The target is a bacterial methylated-DNA-[protein]-cysteine S-methyltransferase DNA binding domain-containing protein.

Target sequence: MPTVSPSIRQKIYALVSRIPEGTVATYGQIAERVGMGPRQVGRALAEMPKGVACPWHRVINARGEVSLRSGSKVAHLKQQRLLEREGVVFRNGRVDLEVYRWHPDV

Starting binder sequence: MSRRERLRRRFLRAIRRARAAATSPEDKRQFAALVRAKDDLGGSGGMTAEEFEALRVEAERLLRLFRRRAAQ

The predicted pose of the binder on its target:
Amino acid sequence: MPTVSPSIRQKIYALVSRIPEGTVATYGQIAERVGMGPRQVGRALAEMPKGVACPWHRVINARGEVSLRSGSKVAHLKQQRLLEREGVVFRNGRVDLEVYRWHPDV
Amino acid sequence: MSRRERLRRRFLRAIRRARAAATSPEDKRQFAALVRAKDDLGGSGGMTAEEFEALRVEAERLLRLFRRRAAQ
Repeated sequence: MPTVSPSIRQKIYALVSRIPEGTVATYGQIAERVGMGPRQVGRALAEMPKGVACPWHRVINARGEVSLRSGSKVAHLKQQRLLEREGVVFRNGRVDLEVYRWHPDV
Repeated sequence: MSRRERLRRRFLRAIRRARAAATSPEDKRQFAALVRAKDDLGGSGGMTAEEFEALRVEAERLLRLFRRRAAQ
């Protein structure tokens, strides 16, 4: 089973750390910039060591939904609450990506 | 480019600026109401040119308000 290499993992964490408070990025946005697939990005964030100060909660799926930890409603609620404290609005479990998606290239 | 698309782009620029200026809890509550209004109109796919213009005016009002509060 291939793990994400340490250098790729560090690129993911560094990029995610640039997402501003009150904005979100999709797994695909991160994946494109680091040259990986969206599932590998999700895996790297899910396997992030304790003590790493990375705003993983700002990464959501392409439908605007929190989906970081599969099968865990508690983790989804925690992610949603973190984003709501930053001013991100959820409607029917989704974030309006036109309003909240990070555009790092502009 | 159509009038509707021009107004959609102006609206999106304004709402993103208001988002960025909303720093206090009160600012964020007022900004959230604007986002909900957009959602209630069916989002960008469901909004007319007139609706984009109306919500753009509101987004700009909120931006000025948030900036004034931040300057105090």

All structures and outcomes here are computed predictions about the interface, and none has been checked by experiment.

The first trial makes the mutation A32→P in helix 2 of the binder, where alanine only grazes the target's V89. The variant ranks lower than the starting sequence, which remains the working design, the best so far. No reliable bound arrangement emerges. Proline lacks the backbone NH that a helix uses for hydrogen bonding, so it probably distorts helix 2 beside the target.

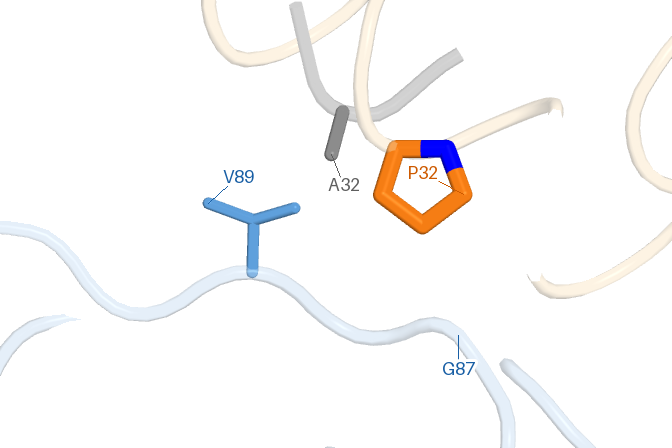
A32→P near target G87 and V89, with the old side chain in gray, the new one in orange and target residues in blue. Dashes in these pictures mark polar contacts in a single prediction; the text counts only contacts that most of the models share.

Trial 2 tests K38→R, also in helix 2. This binder lysine forms salt bridges with the target's D96 and E98 and rests against V99. The mutation is predicted to be very harmful, and the binder can no longer be placed with confidence. Arginine keeps the positive charge, so the likely problem is the fit of its longer side chain and broad, flat tip.

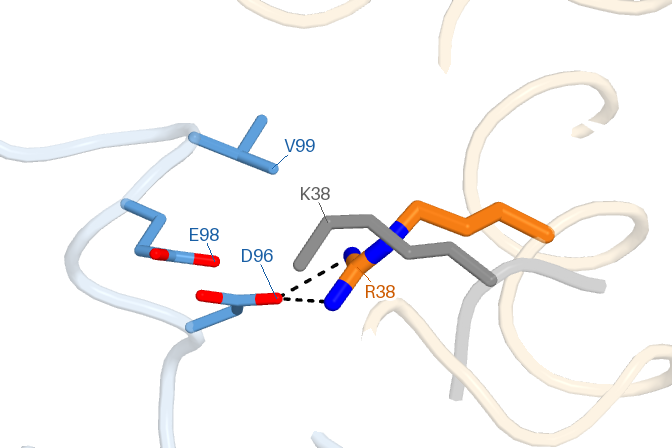
K38→R beside target D96, E98 and V99.

In helix 1, the binder's L12 lies against the target's E98, and trial 3 makes L12→I. This is predicted to be harmless but brings no gain, so leucine stays. Isoleucine touches E98 as well, suggesting that either branching pattern can cover the glutamate's carbon stem.

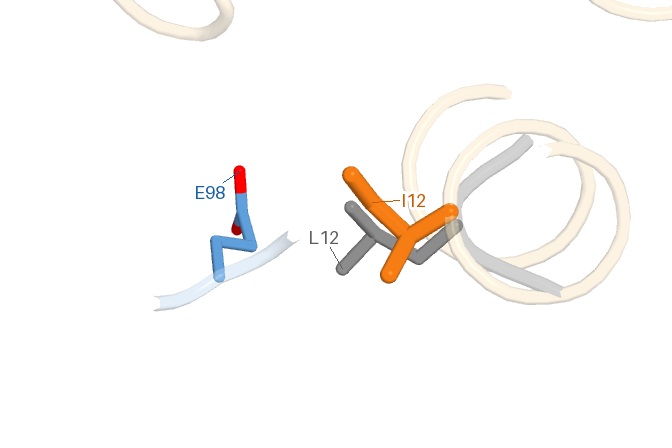
L12→I next to target E98.

Trial 4, F31→Y, adds a hydroxyl to a helix 2 ring that sits against the target's V99 and Y100. The design ranks far lower and has no dependable placement on the target. The ring may occupy a snug, nonpolar site with neither room nor a hydrogen-bond partner for the hydroxyl.

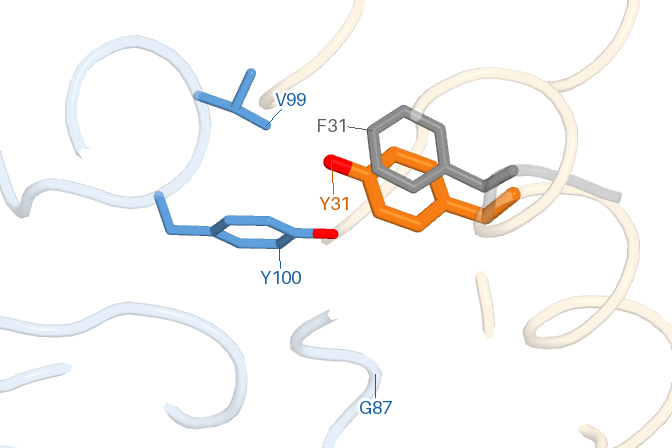
F31→Y with target G87, V99 and Y100.

With L12→K, trial 5 puts a positive charge on the binder position that leans on the target's E98. The prediction is strongly harmful, with no convincing complex. A nearby opposite charge does not guarantee a useful salt bridge. Since isoleucine is tolerated, this position seems to need branched, nonpolar bulk, and lysine may also be repelled by the many arginines of its own helix.

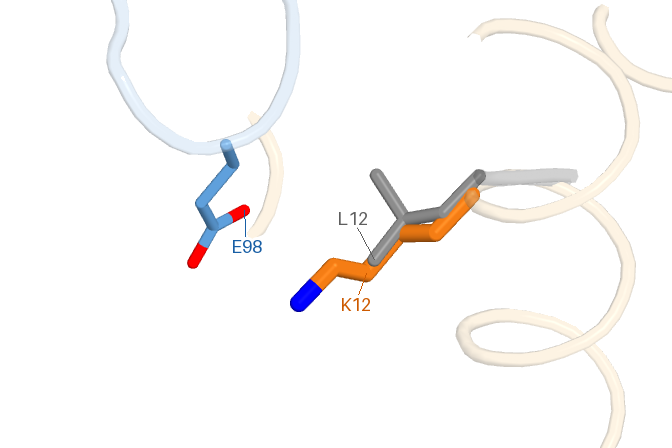
L12→K next to target E98.

Trial 6 makes F31→A, removing the binder ring that meets the target's V99 and Y100. This variant ranks far lower, and its position on the target is uncertain. A methyl group presumably cannot fill the space of a phenyl ring, leaving a gap in the hydrophobic contact.

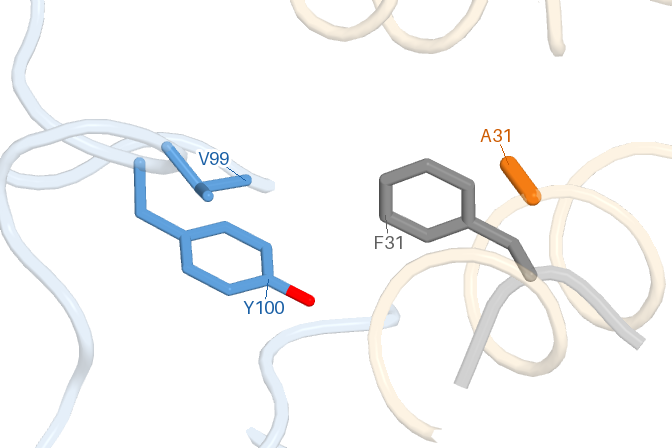
F31→A facing target V99 and Y100.

The binder's R19, in helix 1, lies along the target's T23 and Y100 and hydrogen bonds to the backbone of V99. Trial 7 tests R19→T, which is predicted to be very harmful. No trustworthy complex results. Threonine is probably too short to reach that backbone, and it is also less comfortable in a helix.

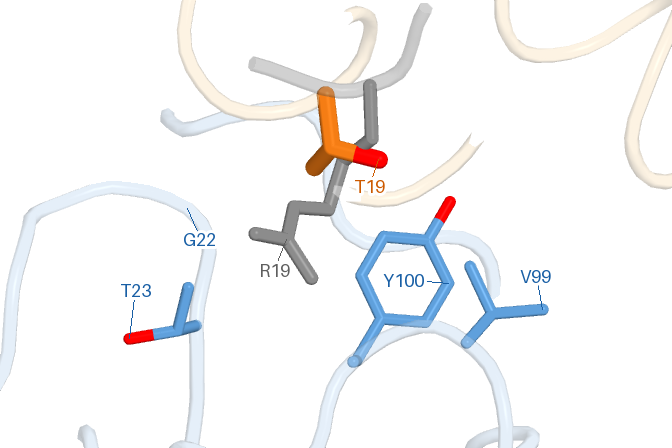
R19→T among target G22, T23, V99 and Y100.

Trial 8 makes I15→L at a helix 1 residue that presses on the target's V99. The design ranks lower, without a well-defined binding mode. The two side chains are the same size but branch at different carbons, so shape appears to matter more here than at binder position 12.

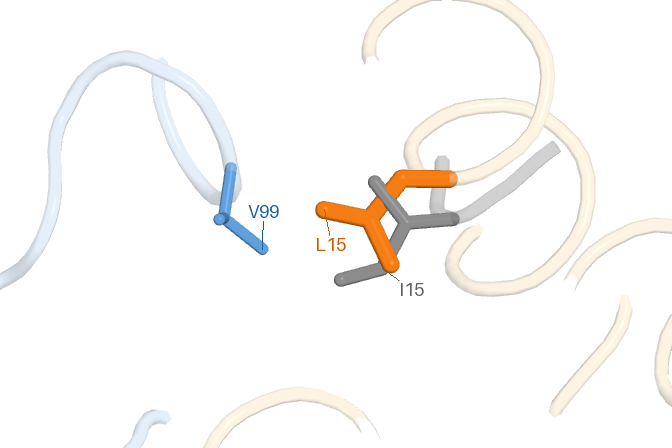
I15→L against target V99.

Trial 9 moves to the binder's helix 3 with A54→E, where alanine has no consistent contact with the target. The mutation is predicted to be harmful and leaves the docking uncertain. The contacts do not explain this result.

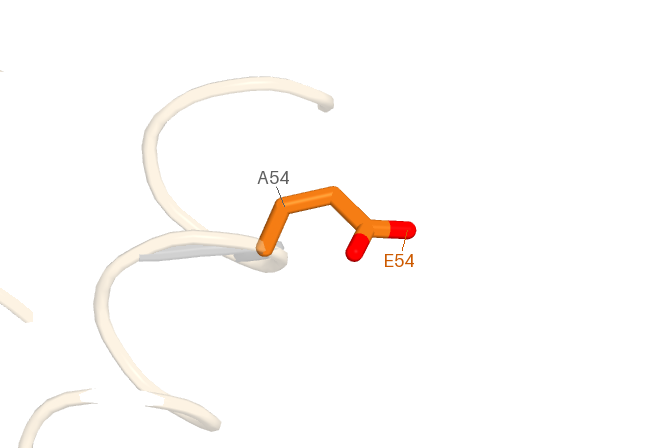
A54→E, with the variant laid onto the earlier design's pose and no target residue close enough to draw.

In trial 10, R8→D reverses the charge of a helix 1 residue that forms a salt bridge with the target's E98. It ranks lower, and no reliable arrangement of the two chains is found. Aspartate would be expected to turn an attraction to E98 into a repulsion.

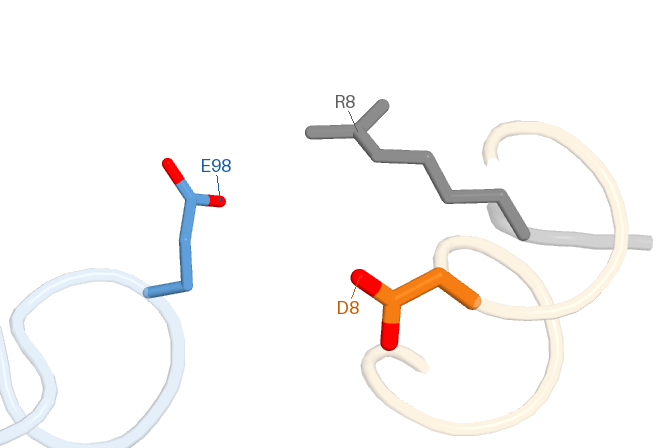
R8→D near target E98.

Trial 11, F31→M, replaces the binder ring on the target's V99 and Y100 with a flexible, nonpolar chain. The variant ranks lower, though less severely than with tyrosine or alanine. Its placement is again unresolved. Methionine may supply some of the hydrophobic bulk while lacking phenylalanine's flat, rigid face.

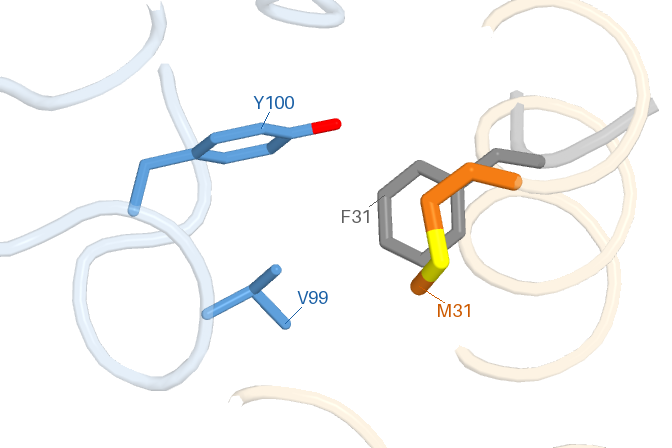
F31→M facing target V99 and Y100.

Near the end of helix 2, the binder's D40 forms a salt bridge with the target's R91. Trial 12 makes D40→S, which ranks far higher and becomes the working design. Serine has no lasting contact with the target, so direct contacts do not account for the gain. One possibility is that shedding negative charge near an acidic surface is worth more than the salt bridge.

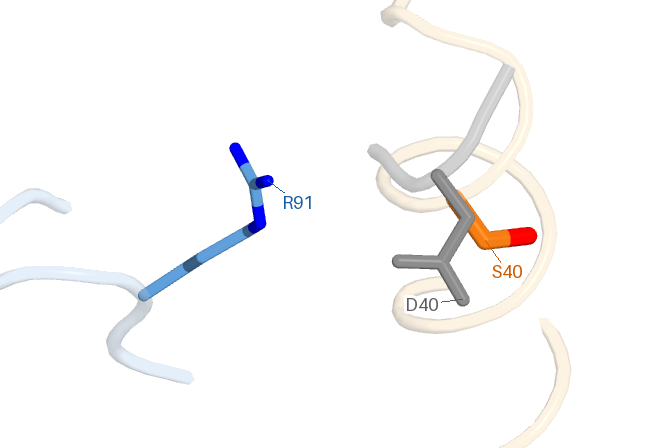
D40→S near target R91.

Trial 13 adds K38→N to the design carrying S40, replacing the lysine that pairs with the target's D96 and E98 and touches V99. The mutation is predicted to be very harmful, and the model cannot settle on a complex. Short, neutral asparagine probably offers neither the reach nor the charge to stand in for lysine.

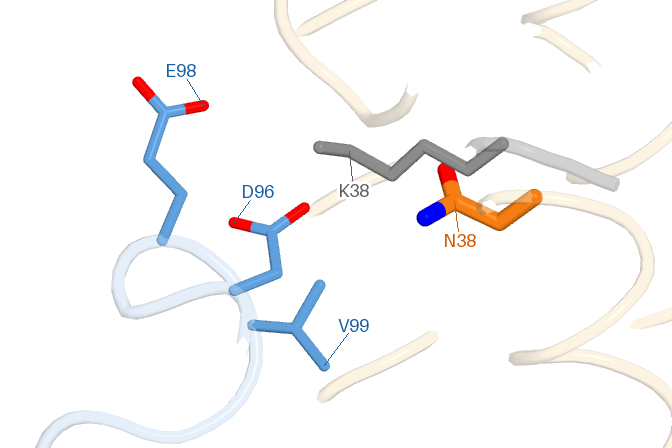
K38→N beside target D96, E98 and V99.

The binder's V35, in the middle of helix 2, nestles against the target's V89 and Y100. Trial 14 enlarges it with V35→I, and the design ranks lower. Isoleucine keeps those contacts and also reaches target V99. However, binder K38 loses its salt bridge to E98 and its contact with V99, and the binder's loop residue S44 loses its hydrogen bond to E98. The extra carbon seems to crowd its neighbors out of useful positions.

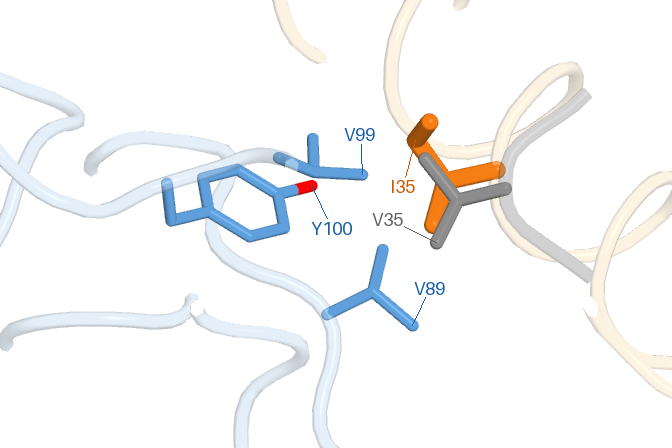
V35→I with target V89, V99 and Y100.

Trial 15 makes D39→L in helix 2, where the aspartate touches the target's R91 and sits close to the similarly charged D96. Predicted to be very helpful, it joins S40 in the working design. Leucine lies against both R91 and D96, probably relieving the repulsion while covering the carbon portions of those side chains. The gain comes even though binder R19 loses contact with target T23, and binder S44 its hydrogen bond to target E98.

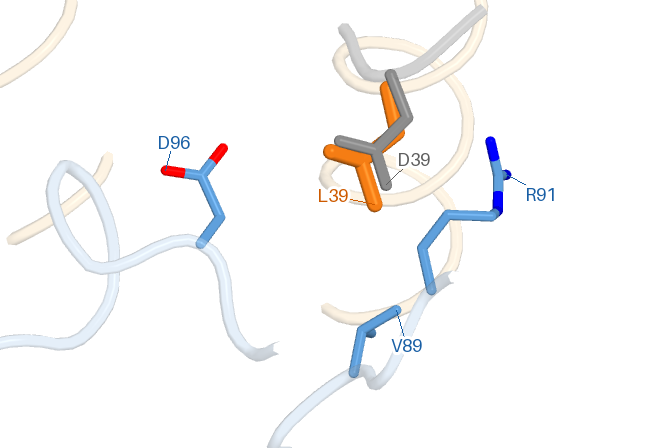
D39→L among target V89, R91 and D96.

Trial 16 tries K38→Y, exchanging the binder lysine that bridges to the target's D96 and E98 and rests on V99. This is predicted to be harmless, and with no gain the lysine is kept. Tyrosine hydrogen bonds to D96 and lies against D96 and V99, while binder R19 regains target T23. A long side chain with a polar tip can apparently replace the charge. Arginine and asparagine were tested before L39 was present, so the surroundings may also have become more forgiving.

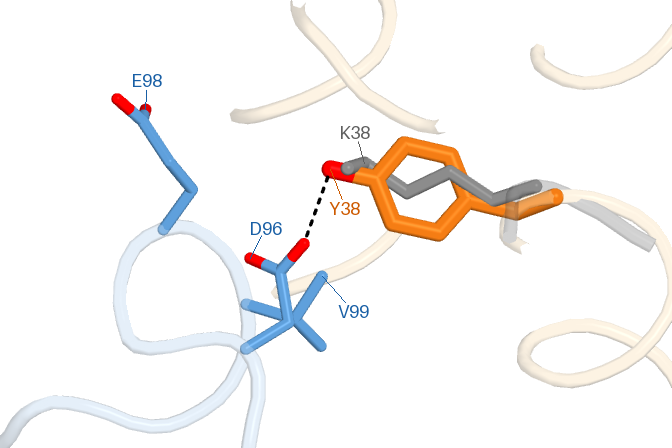
K38→Y beside target D96, E98 and V99.

In helix 1, the binder's R16 hydrogen bonds to the backbone of the target's E98. Trial 17 makes R16→K, which ranks lower. Lysine only brushes target E98, V99 and H103, and the hydrogen bond is gone, although binder R19 again touches target T23. With the charge unchanged, arginine's reach and hydrogen-bonding geometry are likely what matter.

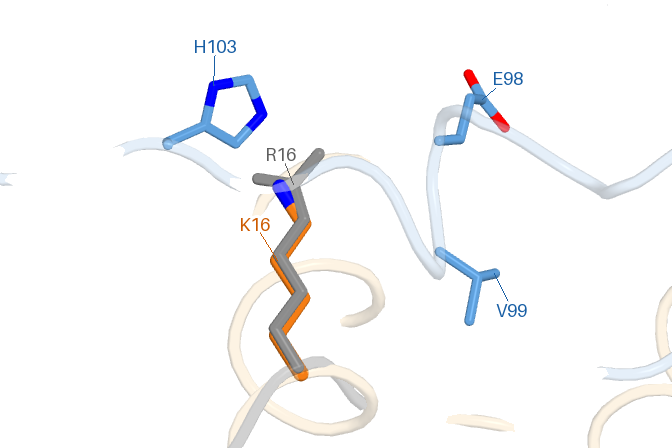
R16→K near target E98, V99 and H103.

Trial 18 makes A32→Q at the helix 2 alanine that just skims the target's V89. The variant ranks higher, and Q32 enters the working design alongside L39 and S40. Glutamine hydrogen bonds to the backbone of target E84 and V88 and settles against G87 and V89. It appears to span a gap that alanine leaves open and, unlike proline, it suits a helix.

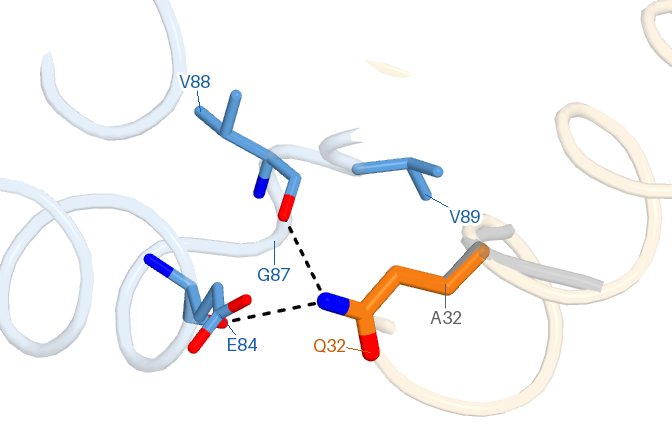
A32→Q with target E84, G87, V88 and V89.

Trial 19 repeats K38→Y with Q32 present, the lysine still pairing with the target's D96 and E98 and touching V99. The design ranks about level, so lysine remains. Tyrosine again hydrogen bonds to D96 and contacts D96 and V99. Binder R19 recovers target T23, but binder F31 loses target V99, and the gains and losses seem to cancel.

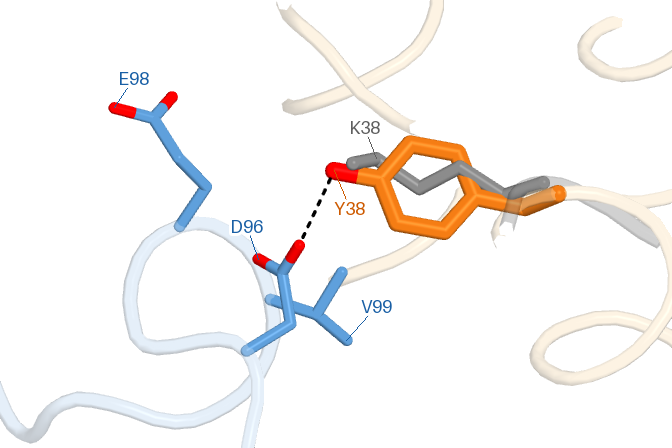
K38→Y in the Q32 design, beside target D96, E98 and V99.

The best design overall carries A32→Q, D39→L and D40→S. It ranks far higher than the start, and its interface is predicted with confidence.

Final binder sequence: MSRRERLRRRFLRAIRRARAAATSPEDKRQFQALVRAKLSLGGSGGMTAEEFEALRVEAERLLRLFRRRAAQ

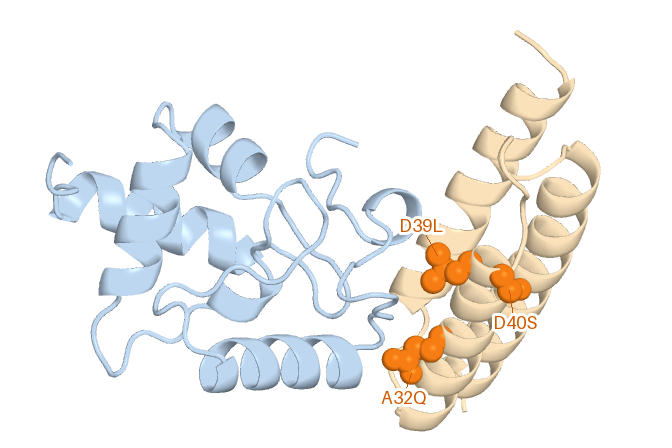
The whole final complex, with the target in pale blue, the binder in pale orange and the side chains that differ from the start as orange spheres.

The predictions favor a binder that lays helices 1 and 2 over the target's V89, V99 and Y100 with closely fitted nonpolar side chains: isoleucine at binder position 15, phenylalanine at 31 and valine at 35. Position 12 accepts leucine or isoleucine. Around this core, the favored binder uses long polar side chains to reach the target's backbone, with R16 bonding to E98, R19 to V99, and Q32 to E84 and V88.

Facing the target's acidic D96 and E98, the predictions favor arginine at binder position 8, leucine at 39, and lysine at 38, where tyrosine does about as well in designs carrying L39 and S40. Serine is preferred to aspartate at 40, even at the cost of a salt bridge. They argue against aspartate at binder positions 8, 39 and 40, lysine at 12, proline at 32 and, for unclear reasons, glutamate at 54. Even swaps that look conservative, such as I15→L, R16→K, F31→Y, V35→I and K38→R, are predicted to weaken this interface.